Side-chain replacements in a nanobody against a scallop chitin-binding domain

An exposed phenylalanine lies on a strand of the target, a chitin-binding type-2 domain-containing protein from Pectinidae, in a site otherwise made largely of polar side chains. The binder is a 113-residue nanobody. All structures and binding changes described here are computed predictions, not measurements.

Target sequence: MVVLVLLFSAIFATGTPYECATNSSQNVEIGCRAYFRCLNGVGTLIDCTTINPQFVYNSAIGHCDDELNVAPPCGQQKDCTNKGDRSYADKDNSCLSYYTCNRDTFFGHNKCSPGLVFDEHLQTCNWPVNVDPPCGTHGTT

Starting nanobody: DVQLVESGGGLVQPGGSLRLSCAASESLLVGSPLAWYRQGPGEQRELVAVIHFEGHTSYADSVKGRFTISRDNAKNMVYLLMSNLRPEDTAVYYCNRFPIEPWGQGTQVTVSS

Here is the predicted structure of the unmutated complex.
């Protein structure tokens, strides 16, 4: 039973309604994108996707969060294994966001302001004309 | 050269709070992430918190929910508000631009009854 639950946890979670434990204020995750917010055994269903389509439950902080800041399998957190201590452009997002690594550990994923891309050389978001390829166009003329 | 000066450390009881300050001699905050690091007795220096140019913050797992990094660009100040302090938070705390290793004097925080 426990092994089957571990192998199919998302399926069993979506097929069986969860309840708050009696008199518990411990939140209960419902798949990746929802949770019961519990108050003394009384739960309110919170659907993270109604806040933002990319939000999932972050059990470490007890509420919905961007999937880019949540570890797999529920989130899409970048892997900092064997990365240097710095921020890196998210090239899967056209460098419109970046993630920060320290000692092989993920330290957050953040968006640049609209119109900017992450400049790995300067370690900040910058206008594309000032950023070297591939994220920007600096030096292409 | 730009100088960073940490202050606000001290002796505090477990469960207590402190606010650390980091003053820059010139405007340092534009364009760069700023960070607090700490080094406990006999330990390697570790990154504690980062505040990015656009205001986003990130924290080490050991301090999430207890520590808050903030900045005041008009005053060239970075702060670390530490709440619910524990003995393992005892360390010298340093600030610098991320990812530059801190080389200042730091400010000592001691959590002891």
């Amino acid at each position: 039973m426990v092994v089957l639950v571990l192998l199919f946890s998302a399926i069993f979670a979506t097929g069986t309604p969860y309840e708050c434990a009696t008199n518990s204020s411990q939140n209960v995750e419902i798949g990746c994108r929802a949770y019961f917010r519990c108050l003394n055994g009384v739960g309110t269903l919170i659907d993270c996707t109604t806040i933002n389509p990319q939000f999932v439950y972050n059990s470490a902080i007890g509420h919905c969060d961007d999937e880019l800041n949540v570890a797999p399998p529920c989130g899409q957190q970048k892997d900092c294994t064997n990365k240097g201590d710095r921020s890196y452009a998210d090239k899967d997002n056209s460098c419109l966001s970046y993630y920060t690594c320290n000692r092989d550990t993920f330290f957050g994923h953040n968006k640049c302001s609209p119109g900017l891309v992450f400049d790995e050389h300067l370690q900040t978001c910058n206008w594309p004309v000032n950023v070297d390829p591939p994220c920007g166009t600096h030096g292409t003329t | 050269d730009v100088q960073l000066v940490e202050s606000g450390g001290g002796l505090v009881q477990p469960g207590g709070s402190l606010r650390l300050s980091c003053a820059a001699s010139e405007s340092l905050l534009v364009g760069s992430p700023l960070a607090w690091y700490r080094q406990g007795p006999g330990e390697q220096r570790e990154l504690v918190a980062v505040i990015h140019f656009e205001g986003h913050t990130s924290y080490a797992d050991s301090v999430k929910g207890r520590f808050t990094i903030s900045r005041d660009n008009a005053k060239n100040m970075v702060y670390l508000l530490m709440s619910n302090l524990r003995p393992e938070d005892t360390a010298v705390y340093y600030c610098n631009r991320f990812p530059i290793e801190p080389w200042g004097q730091g400010t000592q925080v001691t959590v002891s009854s």

Numbering runs sequentially along each chain and follows no antibody scheme. At the start, binder L47, V50, S58 and A60 surround target F107, while binder F98 and P99, in CDR3, lie against target R86. Each mutant is made from, and compared with, the best design so far, called the parent sequence.

The first mutant combines G31->K in CDR1 with S58->T in CDR2. The glycine makes a backbone hydrogen bond to target T124, and the serine rests on target F107 and bonds to its backbone. The binder's predicted grip is loosened. No reliable pose emerges, so neither replacement can be singled out.

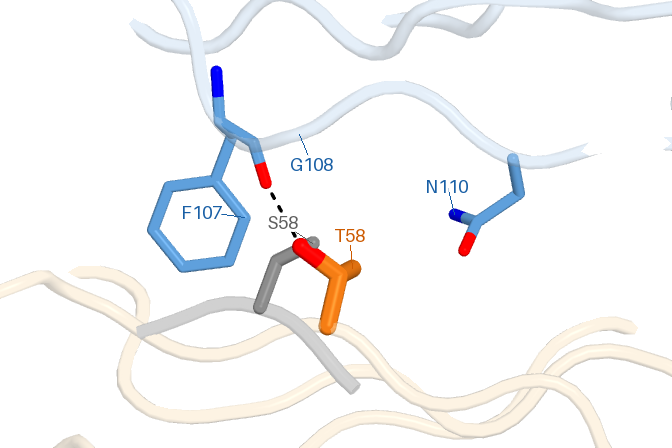
S58->T beside target F107, G108 and N110, with the old side chain in gray, the new one in orange and target residues in blue. These views use one predicted model apiece and draw its polar contacts as dashes; the discussion ignores those that don't recur across predictions.

V50->W and E54->N alter a valine that touches target F107 and a glutamate that meets target C112 and hydrogen-bonds to S113. This mutant is expected to be far less able to bind. Its position on the target is uncertain, although tryptophan may be too bulky for the space beside F107.

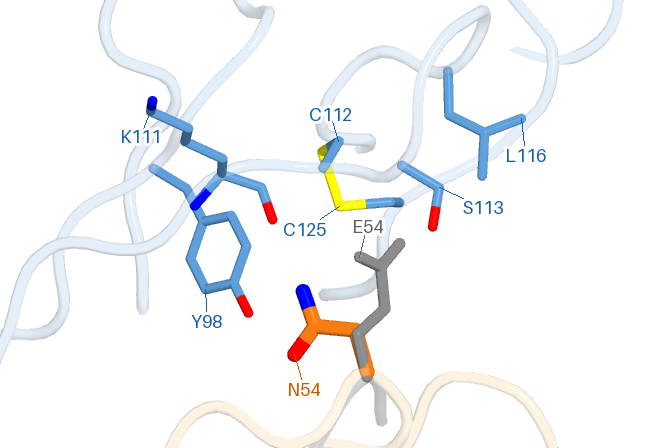
E54->N laid onto the parent's pose, near target K111, C112 and S113.

G31->Y and H52->L change the glycine bonded to target T124 and a histidine that lies against target Y98, hydrogen-bonding to both it and N110. The prediction is a much worse binder, with no dependable pose. Leucine cannot make the histidine's side-chain bonds, which may matter, but the tyrosine could also be responsible.

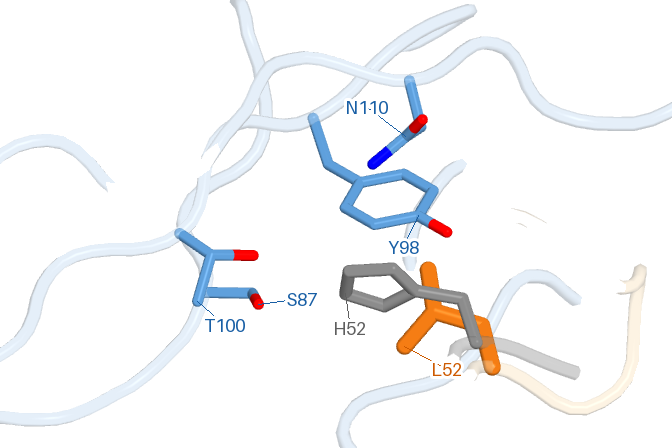
H52->L laid onto the parent's pose, near target Y98, T100 and N110.

F98->P acts alone on the binder ring that rests against target R86 and T100. If it is introduced, binding is predicted to weaken sharply. The complex is no longer modelled with confidence. A flat aromatic face suits the arginine side chain and threonine methyl group, and proline probably cannot cover them.

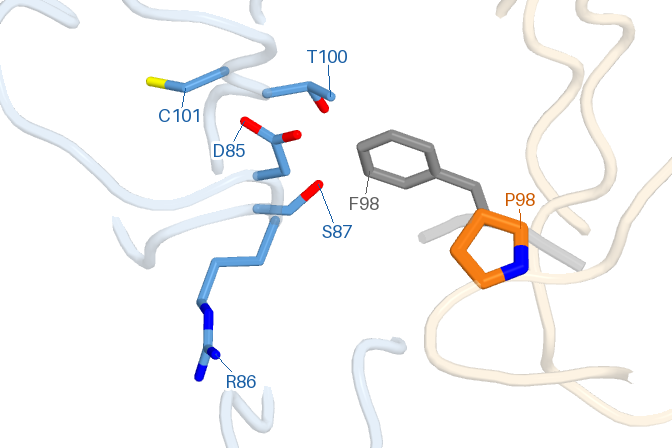
F98->P laid onto the parent's pose, near target D85, R86 and T100.

G31->Q and F98->E involve the bond to target T124 and the ring contact with target R86 and T100. Placed in the parent sequence, they shift predicted binding unfavorably. Glutamate could in principle pair with the arginine, but no trustworthy pose shows this, or explains why the loss is milder than with proline.

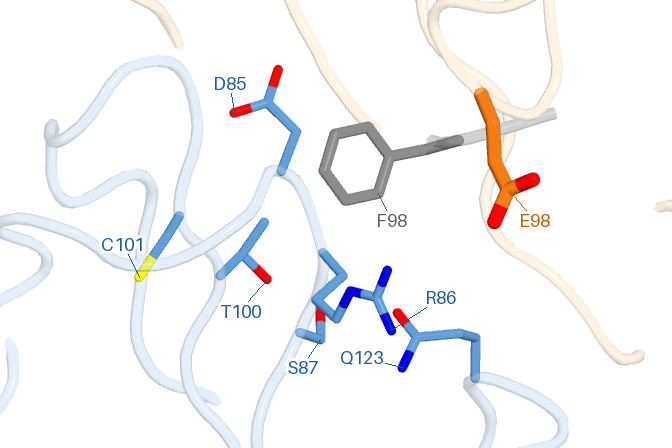
F98->E laid onto the parent's pose, near target D85, R86 and T100.

Y59->G removes a CDR2 tyrosine that only grazes target F107. The modelled grip stays about as it was, and the replacement is not kept. The glycine remains at the margin. Binder H56, S58 and K64 gain contacts with target K111, N110 and I61, respectively, while binder G31 and S58 lose their bonds to target T124 and F107. These changes may offset one another.

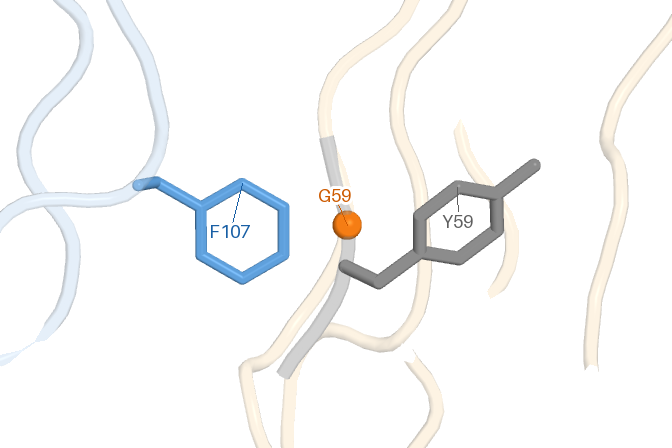
Y59->G beside target F107.

I100->H changes a CDR3 residue with no lasting target contact. The mutant is predicted to be better able to bind, and it becomes the parent sequence. The histidine makes no steady contact either. Binder E54 now touches target C125 and binder H56 bonds to the backbone of target K111, while the hydrogen bonds of binder G31 and H52 disappear. This exchange does not clearly explain the gain.

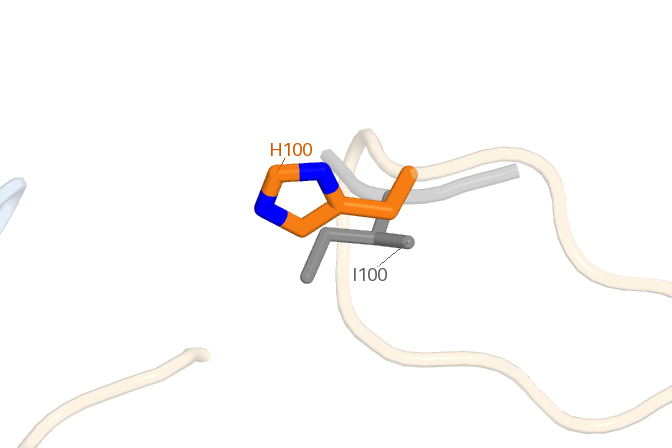
I100->H, with no target residue near enough to be drawn.

E54->N is next paired with P99->F. In the parent sequence, the glutamate bonds to target S113 and touches C125, and the proline lies against target D85. The computed result is a far worse binder, which cannot be placed reliably. Losing the rigid proline may disturb the neighboring binder F98, though the two replacements are not separated.

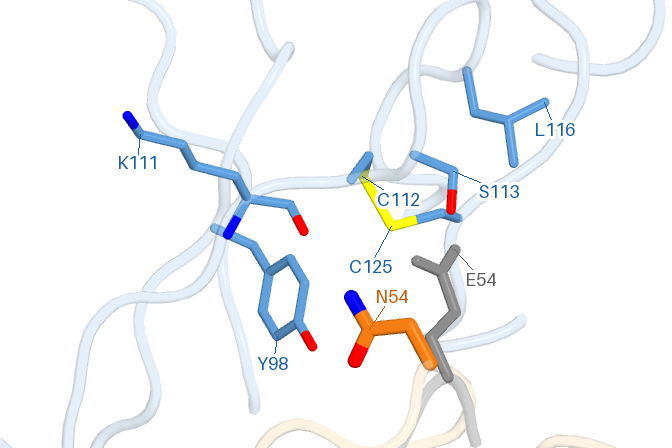
E54->N laid onto the parent's pose, near target C112, S113 and C125.

E54->Q and H56->I replace that same glutamate and a histidine that rests on target N110 and bonds to the K111 backbone. With both introduced, binding is expected to weaken greatly. No convincing pose remains. Isoleucine has no polar group to offer the target backbone, a possible cost alongside the lost charge.

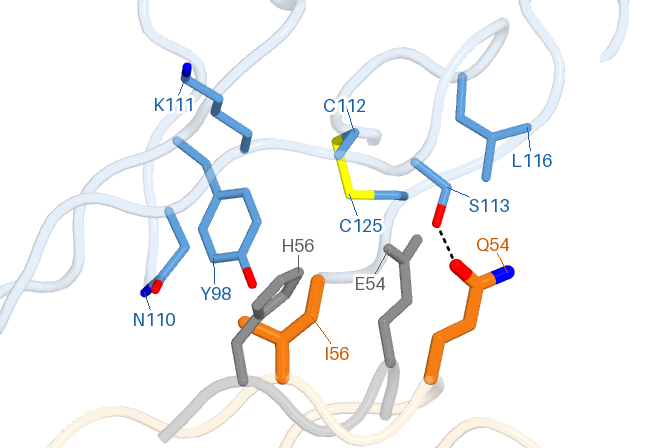
E54->Q and H56->I near target N110, K111 and S113.

E54->F and H56->F put aromatic rings at the two positions bonded to target S113 and K111. In the parent sequence, they shift modelled binding strongly for the worse and leave the pose unresolved. This edge of the site presents hydroxyl and backbone groups, which nonpolar rings may bury without satisfying.

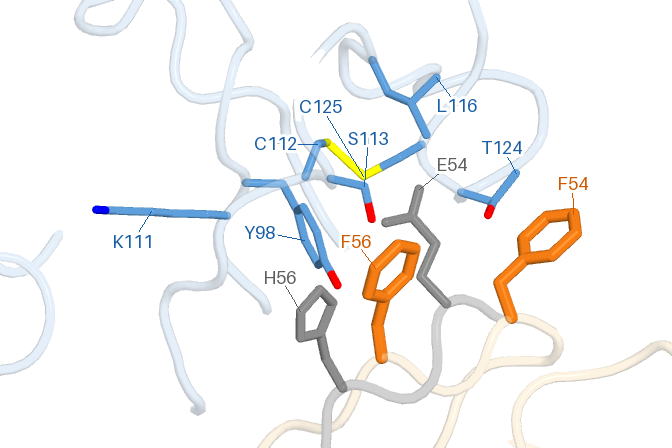
E54->F and H56->F near target K111, S113 and C125.

The binder is next altered by P33->D and S58->N. The CDR1 proline brushes target Q123, while the serine touches target F107 and bonds to its backbone and to N110. The predicted grip tightens, and both replacements are carried forward. D33 still only brushes Q123, whereas N58 lies against target F107 and G108 and keeps the N110 bond. The longer amide may fit this strand better, but the credit belongs to the pair.

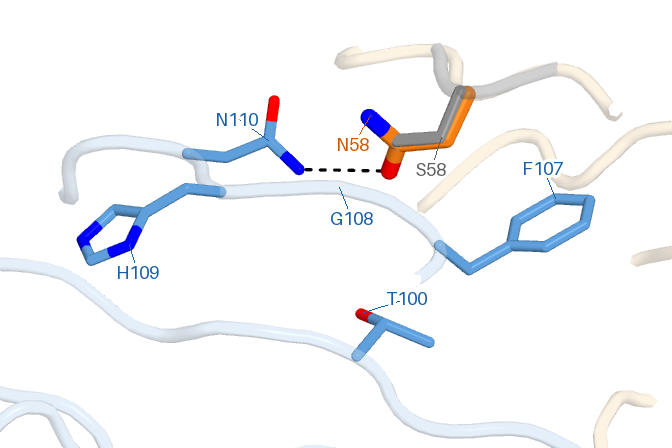
S58->N beside target F107, G108 and N110.

H56->R exchanges the histidine at target N110 and K111 for a longer, positively charged side chain. The mutant is predicted to be less able to bind. The pose shifts, with R56 forming a salt bridge to target D65 and touching N69. Binder D33 gains a bond to target Y98 and binder H52 meets target N110, but binder V50 leaves target F107 and binder N58 loses target G108 and N110. The new contacts apparently do not repay these losses.

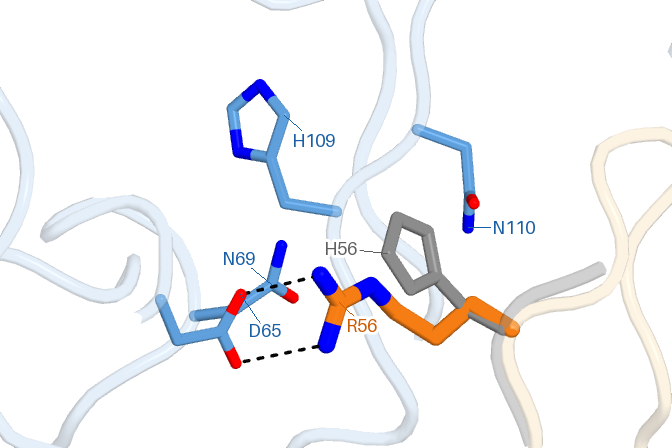
H56->R near target D65, N69 and N110, with the old binder laid onto the new pose.

L34->M and F98->L change a CDR1 leucine without steady target contact and the ring on target R86 and T100. The prediction is a much poorer binder with no settled pose. Leucine at position 98 remains hydrophobic but may lack the flat surface needed, and an effect of the methionine cannot be excluded.

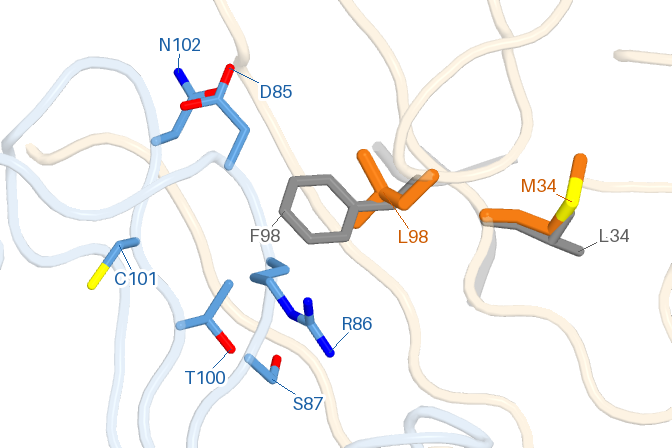
F98->L and L34->M laid onto the parent's pose, with target R86, T100 and N102.

E54->N and H56->R are made together, where the glutamate now touches only target C125 and the histidine meets target N110 and K111. With these introduced, predicted binding improves, and the mutant becomes the parent sequence. The pose again shifts, R56 reaches target D65 and N69, and binder V50 and N58 lose the same contacts as with arginine alone. Here, however, N54 hydrogen-bonds to target N110, and binder G31, D33 and H52 gain bonds to target T124, Y98 and the F107 backbone, respectively.

Since H56->R alone is unfavorable in the same parent sequence, the asparagine makes the difference. It plausibly suits the shifted pose by taking over the bond to target N110. Its two earlier appearances, without the arginine and with other partners, suggest that its value depends on context.

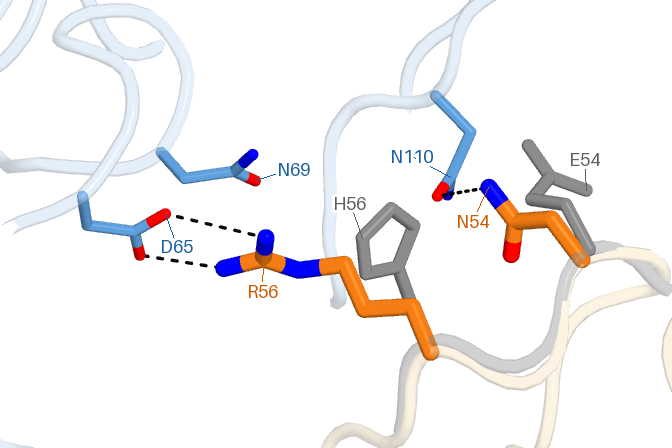
H56->R and E54->N near target D65, N69 and N110, with the old binder laid onto the new pose.

F98->G strips away the side chain that covers target R86 and T100. Placed in the new parent sequence, it moves computed binding steeply downward, and no credible pose is found. The rearranged CDR2 contacts seem unable to compensate for the missing ring.

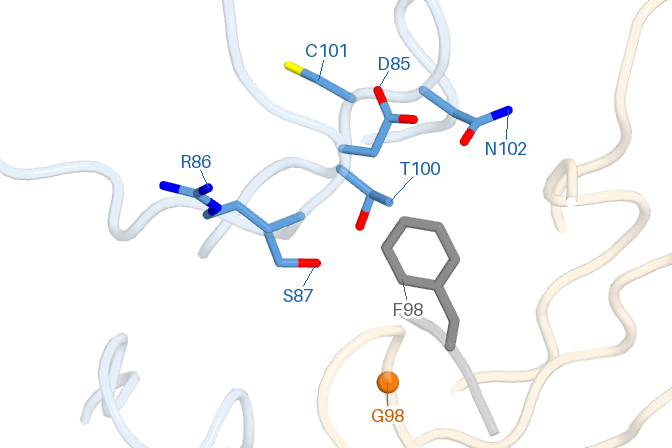
F98->G near target R86, S87 and T100.

L29->I, at a CDR1 position with no persistent target contact, accompanies F98->L at target R86 and T100. The predicted grip is greatly loosened, and the pose is again uncertain. Two mutants with different partners now share both F98->L and a large loss, which points toward the ring as the common cause.

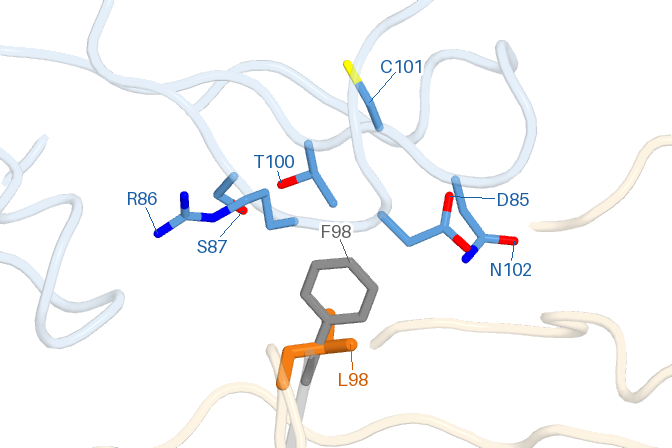
F98->L laid onto the parent's pose, near target R86, T100 and N102.

G31->F and F53->N replace the glycine bonded to target T124 and a CDR2 phenylalanine resting on target Y98. The mutant is expected to be far less able to bind. Neither new residue holds a steady contact, and binder N58 loses a bond to the target F107 backbone. Lost aromatic packing and a disturbed CDR1 backbone are both plausible causes.

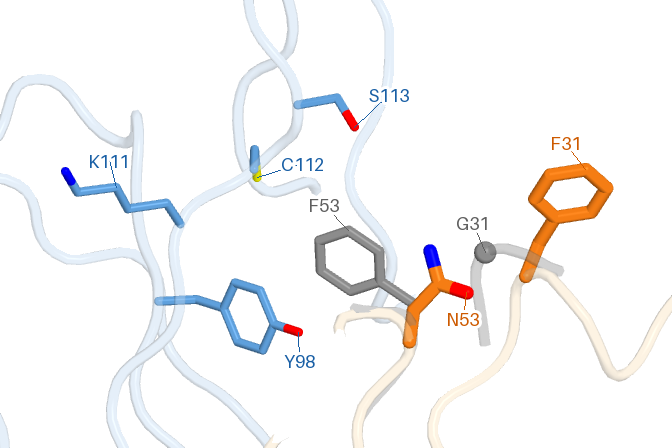
F53->N and G31->F, with target Y98, K111, C112 and S113.

The best design overall carries P33->D, E54->N, H56->R, S58->N and I100->H. It is predicted to bind far better than the starting nanobody, although its interface is modelled with only moderate confidence.

Final sequence: DVQLVESGGGLVQPGGSLRLSCAASESLLVGSDLAWYRQGPGEQRELVAVIHFNGRTNYADSVKGRFTISRDNAKNMVYLLMSNLRPEDTAVYYCNRFPHEPWGQGTQVTVSS

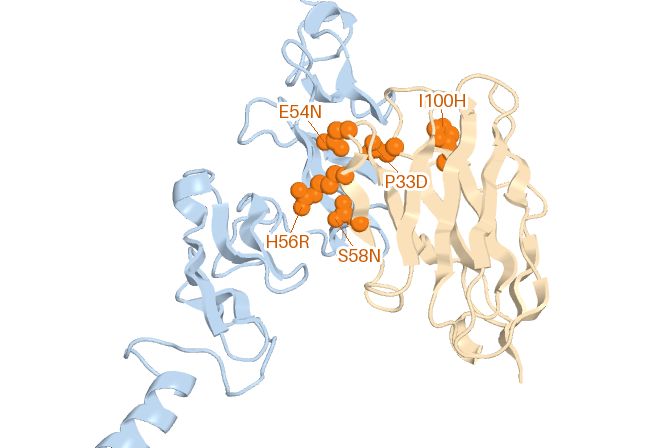
The whole final complex, with the target in pale blue, the binder in pale orange and side chains that differ from the start as orange spheres.

The predictions favor, most clearly, a binder that keeps phenylalanine at position 98 against target R86 and T100, with P99 beside it. Further packing comes from binder L47 on target N102 and F107, and from binder F53 on target Y98. Around these, the preferred side chains are polar: binder H52, N54 and N58 supply hydrogen bonds along the target strand from F107 to N110, and binder D33 bonds to target Y98. Arginine at binder position 56 reaches target D65, but is favored only together with N54. Histidine at binder position 100 helps for reasons the contacts leave open.

The predictions disfavor removing the binder's F98 ring and, on the weaker evidence of paired replacements, enlarging its G31 or V50 or making its positions 52, 54 and 56 nonpolar. A new salt bridge is best judged together with the contacts lost when the binder moves to form it.